Substitutions in a minibinder against the ATP-dependent Clp protease proteolytic subunit

Target, the ATP-dependent Clp protease proteolytic subunit: MNHIGNNIGNFSADTLLEEGIILLNGVIDGGLAQRVVCQLLYLEKKYPLRPIQMFINSPGGEVNAGMAIYDAMNYVSVEVQTVGIGSAASMAAFLLSSGSRGKRCALPNTEVMIHQPLGGAQGQAEDIIIAARHIEQTRARLNAILAKNTGKSMERIAEDTDRDYVMYAEEAREYGIIDQVIDTVPKAWR

Starting binder: SDGYDVTILPADGIYTASARDEDGREVPARATFDKKTRILRIEYAKSPEEKTFDDANILDIRL

The two are predicted to dock like this:
């Protein structure tokens, strides 16, 4: 076989997927959400007793795309462990905080930022009324989940997310976004 | 509908507003939010020449 020395040591995202690792990298949009949701469902069906690991390195993105991932994480019957790496901002910080309790982690140099993604509205008076209420209902829903995930009050979350709130990994643990900062693979995961 | 095109941008806990009349001309506009009553008030002038909001169009939205 003439290919023995070729391409050894390279892994595709599909190789990591079969090991139960989902890579949530880049801007959260409809395409990324579709891939991650499919991966969550696939892993649960194929490996119904094995926890899923989701590595998050993302600036955030679209709220509806992030919520689809969030719902899928809760829908599957296996634990979903989250690991922040590099950056977890906005909807990505929201997803990082939404891993299985006790299993939310970040590498030591991960930067975490929370704020509420906000959309605008344009149109006639009735359209603005409907849109404004929808924007606020969405903000309230996201803040309620973040409050639950962090153990903070709704009022504290609303105040902190009025502007960019930047944390490094240990500060994110103290805030309640994650449960632990890890610098090596935990023994329990081996 | 009053024929005005109104835009709001909620950002960092505040709201800003802009508006255009039926002819597409920008008119003075502002948004204020009262956290106690939870009323978002959007005011927009009836014409570009208005100097105050005393006669402005008003949308009051309970959030």
């Amino acid at each position: 076989m003439n290919h023995i020395g070729n391409n050894i040591g390279n892994f595709s995202a599909d190789t990591l997927l079969e090991e139960g690792i989902i890579l949530l990298n880049g801007v959260i949009d409809g395409g990324l959400a579709q891939r991650v949701v499919c991966q969550l469902l696939y892993l649960e069906k194929k490996y119904p007793l094995r926890p899923i690991q989701m590595f998050i390195n993302s600036p955030g993105g679209e709220v509806n795309a992030g919520m689809a991932i969030y719902d899928a994480m809760n829908y599957v019957s296996v634990e979903v462990q989250t690991v922040g790496i590099g950056s977890a901002a906005s909807m990505a910080a929201f997803l990082l905080s939404s891993g299985s309790r006790g299993k939310r982690c970040a590498l030591p140099n991960t930067e975490v930022m929370i704020h509420q993604p906000l959309g605008g509205a344009q149109g006639q008076a009735e359209d603005i009324i409907i849109a404004a209420r929808h924007i606020e209902q969405t903000r309230a829903r996201l803040n309620a989940i973040l409050a639950k995930n962090t153990g903070k009050s709704m009022e504290r979350i609303a105040e902190d997310t009025d502007r960019d709130y930047v944390m490094y990994a240990e500060e994110a643990r103290e805030y309640g976004i994650i449960d632990q900062v890890i610098d090596t693979v935990p023994k329990a995961w081996r | 509908s009053d024929g005005y095109d109104v835009t709001i941008l909620p950002a960092d806990g505040i709201y800003t507003a802009s508006a255009r009349d039926e002819d597409g001309r920008e008119v003075p506009a502002r948004a204020t939010f009262d956290k106690k009553t939870r009323i978002l008030r959007i005011e927009y002038a009836k014409s570009p020449e208005e100097k105050t909001f005393d006669d402005a169009n008003i949308l009051d939205i309970r959030l």

All structures and outcomes described here were computed predictions, and none was verified by measurement.

Trial 1. L63K, at the binder's C-terminus, was predicted to be damaging. Leu63 had rested against Ala132, Arg133 and Glu136 on a target helix, whereas the lysine variant could not be placed reliably. A charged side chain probably suited this patch, formed by an alanine and the stems of two long residues, less well than leucine. Leu63 was kept.

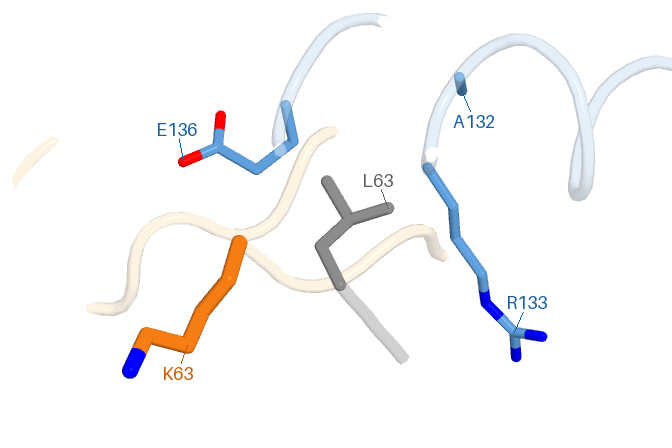
L63K beside target Ala132, Arg133 and Glu136, with the old side chain in gray, the new one in orange and target residues in blue. The close-ups each come from a single predicted structure, whose polar contacts are dashed; the text goes by what most predictions agree on, which may be fewer bonds.

Trial 2. With D2N, in the binder's N-terminal loop, computed binding went down. Asp2 had only grazed target Gln124, yet the variant had no well-defined bound position. So slight a contact did not explain the loss, and Asp2 stayed.

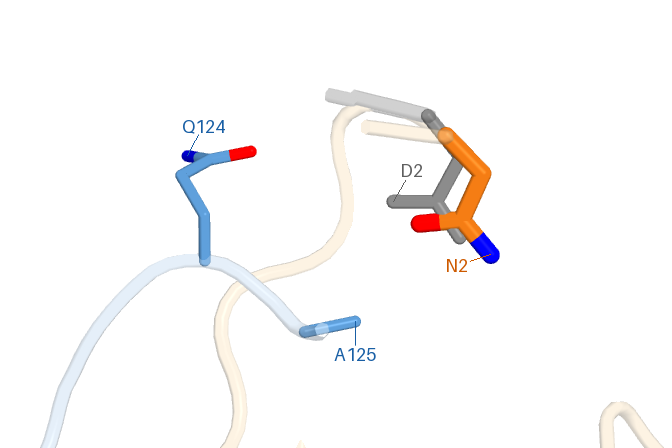
D2N with target Gln124 and Ala125.

Trial 3. The loop substitution D12S was predicted to be tolerated. Binder Asp12 had brushed target Asp162, and serine lay just within reach of target Gln116, Leu118 and Asp162. Neither side chain engaged the target firmly, and the change was not adopted.

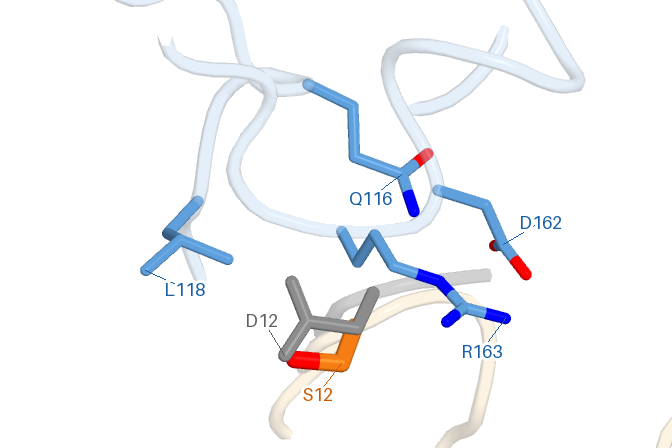
D12S with target Gln116, Leu118, Asp162 and Arg163.

Trial 4. D2I underperformed in silico and was dropped. As with asparagine, replacing the binder aspartate near target Gln124 left the binding mode uncertain. Losses with both a polar and a hydrophobic replacement suggested a role for the negative charge, although no contact accounted for it.

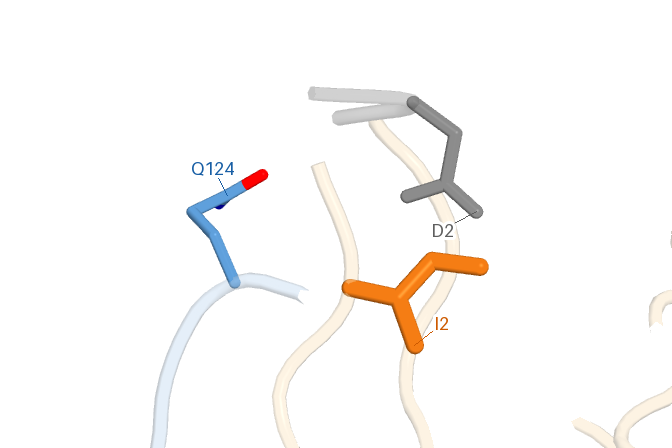
D2I, superimposed on the earlier design's pose, with target Gln124.

Trial 5. Predicted affinity rose sharply with V6I, in the binder's first strand. Like valine, Ile6 formed a main-chain hydrogen bond with target Gly123 and packed against target Ile128, but it also reached target Ala125. The added carbon probably filled hydrophobic space where the target's strand led into its helix. Although binder Tyr4 lost its backbone hydrogen bond to target Gln124, this variant became the working design.

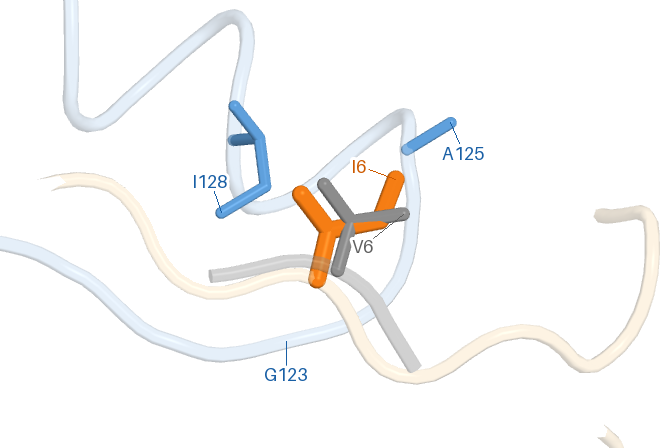
V6I with target Gly123, Ala125 and Ile128.

Trial 6. L9A, further along that strand, left computed binding about the same. Leucine and alanine both made only marginal contact with target Gly120, so the larger side chain appeared to add little in this design. The working design retained Leu9.

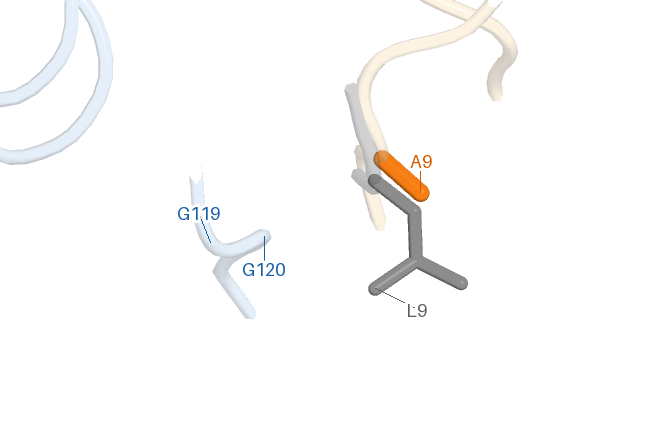
L9A with target Gly119 and Gly120.

Trial 7. D5I/Y15W, in the binder's first and second strands, was predicted to boost binding. Ile5 still lay against target Gln122 but lacked the aspartate's hydrogen bond to it. At position 15, tyrosine's hydrogen bond to target Glu136 gave way to tryptophan packing against target Ala132 and Ile135. Elsewhere, binder Thr7 gained a hydrogen bond to target Gln122, binder Pro10 reached target Ile135, and binder Gly13 lost a main-chain hydrogen bond with target Asp162. Added nonpolar contact may have outweighed the lost bonds, but neither substitution could be credited alone. Both were carried forward.

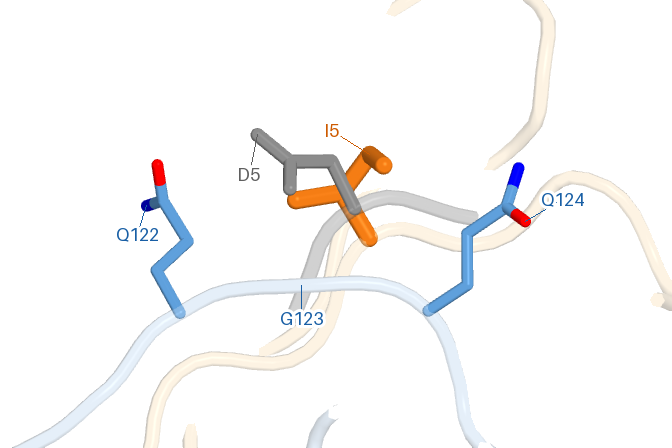
D5I with target Gln122, Gly123 and Gln124.

Trial 8. I6E made predicted affinity fall steeply. Binder Ile6 had paired with the backbone of target Gly123 and covered target Ala125 and Ile128; with glutamate, no dependable complex emerged. Burying a carboxylate against those nonpolar side chains was the likely cost. Ile6 remained.

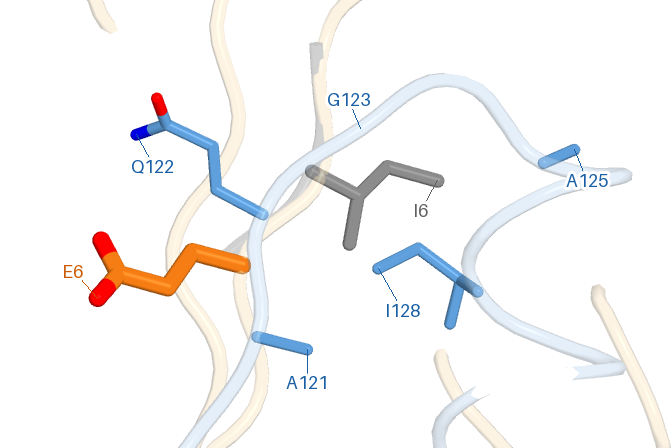
I6E, superimposed on the earlier design's pose, with target Ala121, Gln122, Gly123, Ala125 and Ile128.

Trial 9. W15I was predicted to diminish binding. Whereas binder Trp15 had spanned target Ala132 and Ile135, isoleucine held no lasting contact. Binder Pro10 also parted from target Ile135, although the backbone of binder Gly13 gained a hydrogen bond to target Asp162. Isoleucine was probably too short to reach the helix from the second strand. This supported keeping Trp15, without showing whether tryptophan surpassed tyrosine.

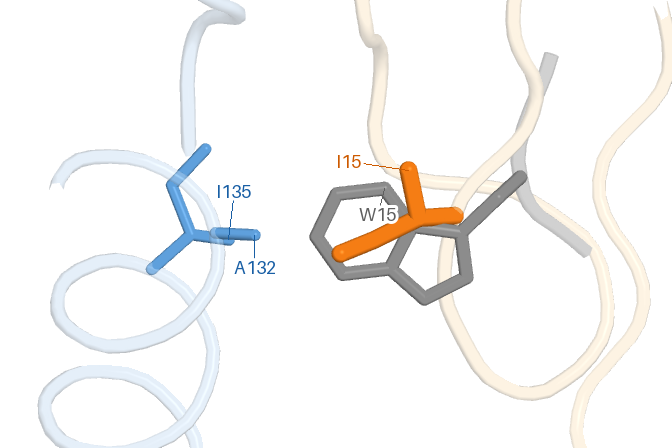
W15I with target Ala132 and Ile135.

Trial 10. I42L, in the binder's fourth strand, roughly matched the working design in silico. Both isomers only skimmed target Ile128. Binder Gly13 gained a main-chain hydrogen bond with target Asp162, while binder Leu59 lost its packing against target Ile128, shifts that may have been minor or offset each other. Ile42 was retained.

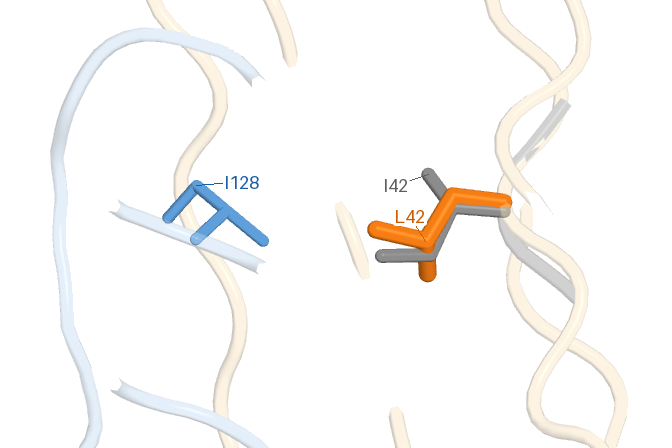
I42L with target Ile128.

Trial 11. Computed binding went up with P10F, in the binder's first strand. Proline had sat against target Gly119 and Ile135. Phenylalanine packed against target Gln116, Ile135 and Arg139 and formed a main-chain hydrogen bond with Gly119. Because proline has no amide hydrogen to donate, the substitution plausibly extended the strand pairing as well as burying a larger ring. Binder Leu9 also settled against target Leu118, while binder Asp12 came near the similarly charged target Asp164. Phe10 entered the working design.

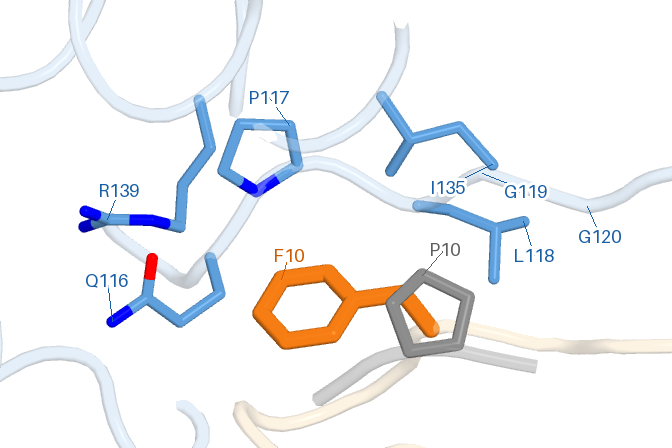
P10F with target residues including Gln116, Gly119, Ile135 and Arg139.

Trial 12. I6M was predicted to be tolerated, with no clear gain. Methionine preserved the main-chain bond to target Gly123 and the packing against target Ala125 and Ile128. Taken with valine and glutamate, this suggested that the position called for a nonpolar side chain large enough to reach Ala125, branched or not. The working design kept Ile6.

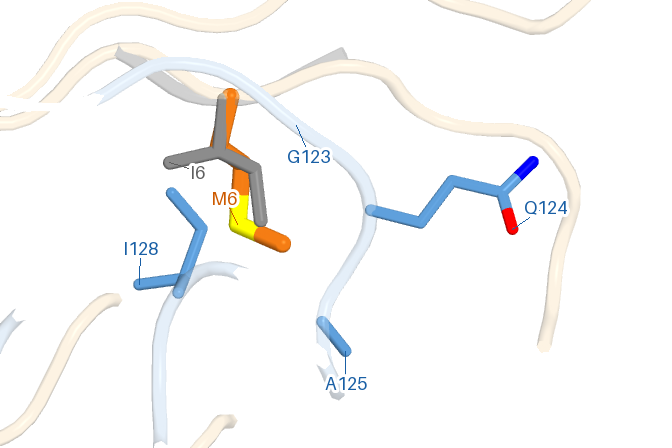
I6M with target Gly123, Gln124, Ala125 and Ile128.

Trial 13. Predicted affinity hardly moved with N57E, in the binder's fifth strand. Neither residue touched the target consistently, which probably explained the indifference to an added charge. Binder Ser1 lost its packing against target Gln124 at no evident cost. The substitution was set aside.

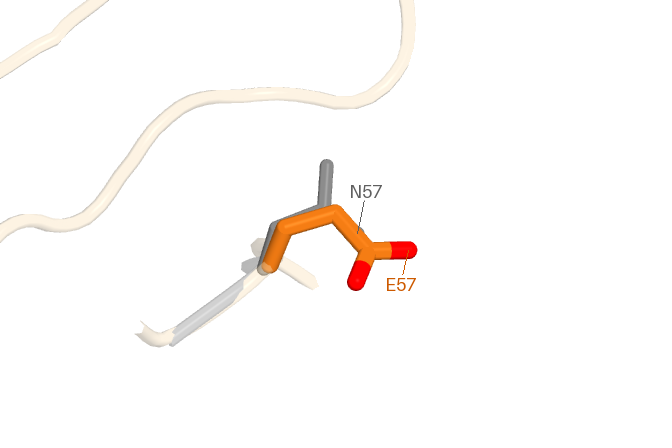
N57E, with no target residue near enough to be drawn.

Trial 14. A11E/R62K, in the binder's first and fifth strands, was neutral in silico. Glu11 packed against target Leu118, which alanine had only brushed. Lys62 kept the hydrogen bond that Arg62 had made to target Arg133, consistent with that bond coming from the binder's backbone. The separate effects were not resolved, and neither substitution was taken forward.

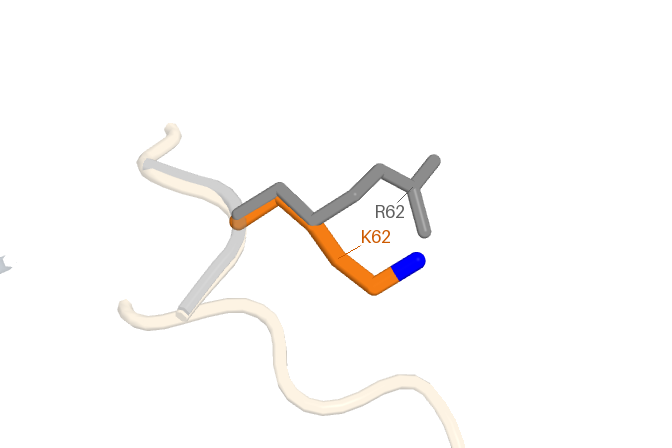
R62K, shown alone because no target residue lay within drawing range.

Trial 15. R38L, in the binder's fourth strand, left predicted affinity essentially unchanged. Arg38 had formed a salt bridge with target Glu136 but also lay near the positive charge of target Arg139; leucine made no persistent contact. Removing an attraction and a repulsion together may have had little net effect. Arg38 stayed.

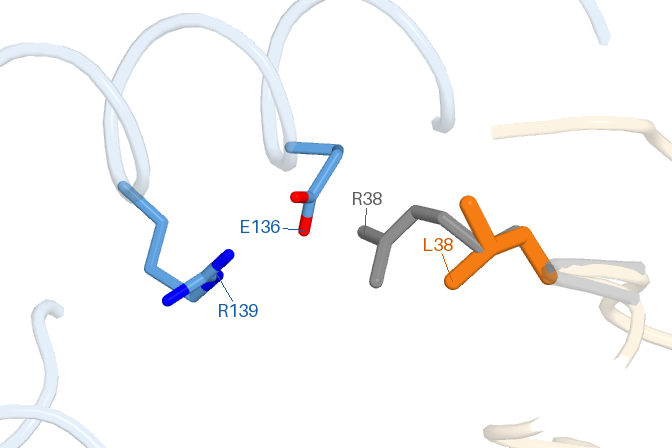
R38L with target Glu136 and Arg139.

The best design overall was the working design from trial 11, which carried D5I/V6I/P10F/Y15W. It far outperformed the starting binder in silico, and its interface was modelled with confidence.

Final binder: SDGYIITILFADGIWTASARDEDGREVPARATFDKKTRILRIEYAKSPEEKTFDDANILDIRL

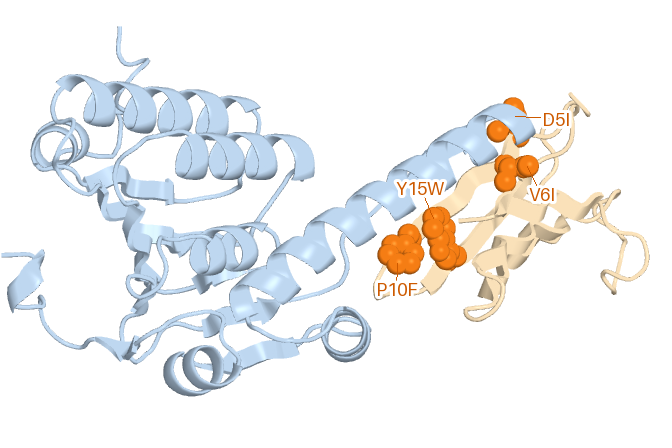
The final complex, with the target in pale blue, the binder in pale orange and side chains that differed from the start as orange spheres.

Overall, the predictions favored a binder that paired its first strand with the target's strand and laid hydrophobic side chains along the adjoining helix. The backbones of binder residues 6, 8 and 10 bonded to target Gly123, Ala121 and Gly119, respectively. Position 6 did best with isoleucine or methionine against target Ala125 and Ile128, and position 10 with phenylalanine against target Gln116, Ile135 and Arg139. Tryptophan at position 15, over target Ala132 and Ile135, was favored in combination with isoleucine at position 5. Binder Ile8, Leu59, Ile61 and Leu63 completed the nonpolar cover of the helix, although of these only Leu63 was varied.

The predictions argued against glutamate or the smaller valine at binder position 6, proline at 10, isoleucine at 15 and lysine at 63. For reasons the contacts left unclear, they also favored keeping binder Asp2. The substitutions tried at binder positions 9, 11, 12, 38, 42, 57 and 62 changed computed binding little, even when a salt bridge was removed, suggesting that this site mainly rewarded backbone pairing and well-fitted nonpolar packing.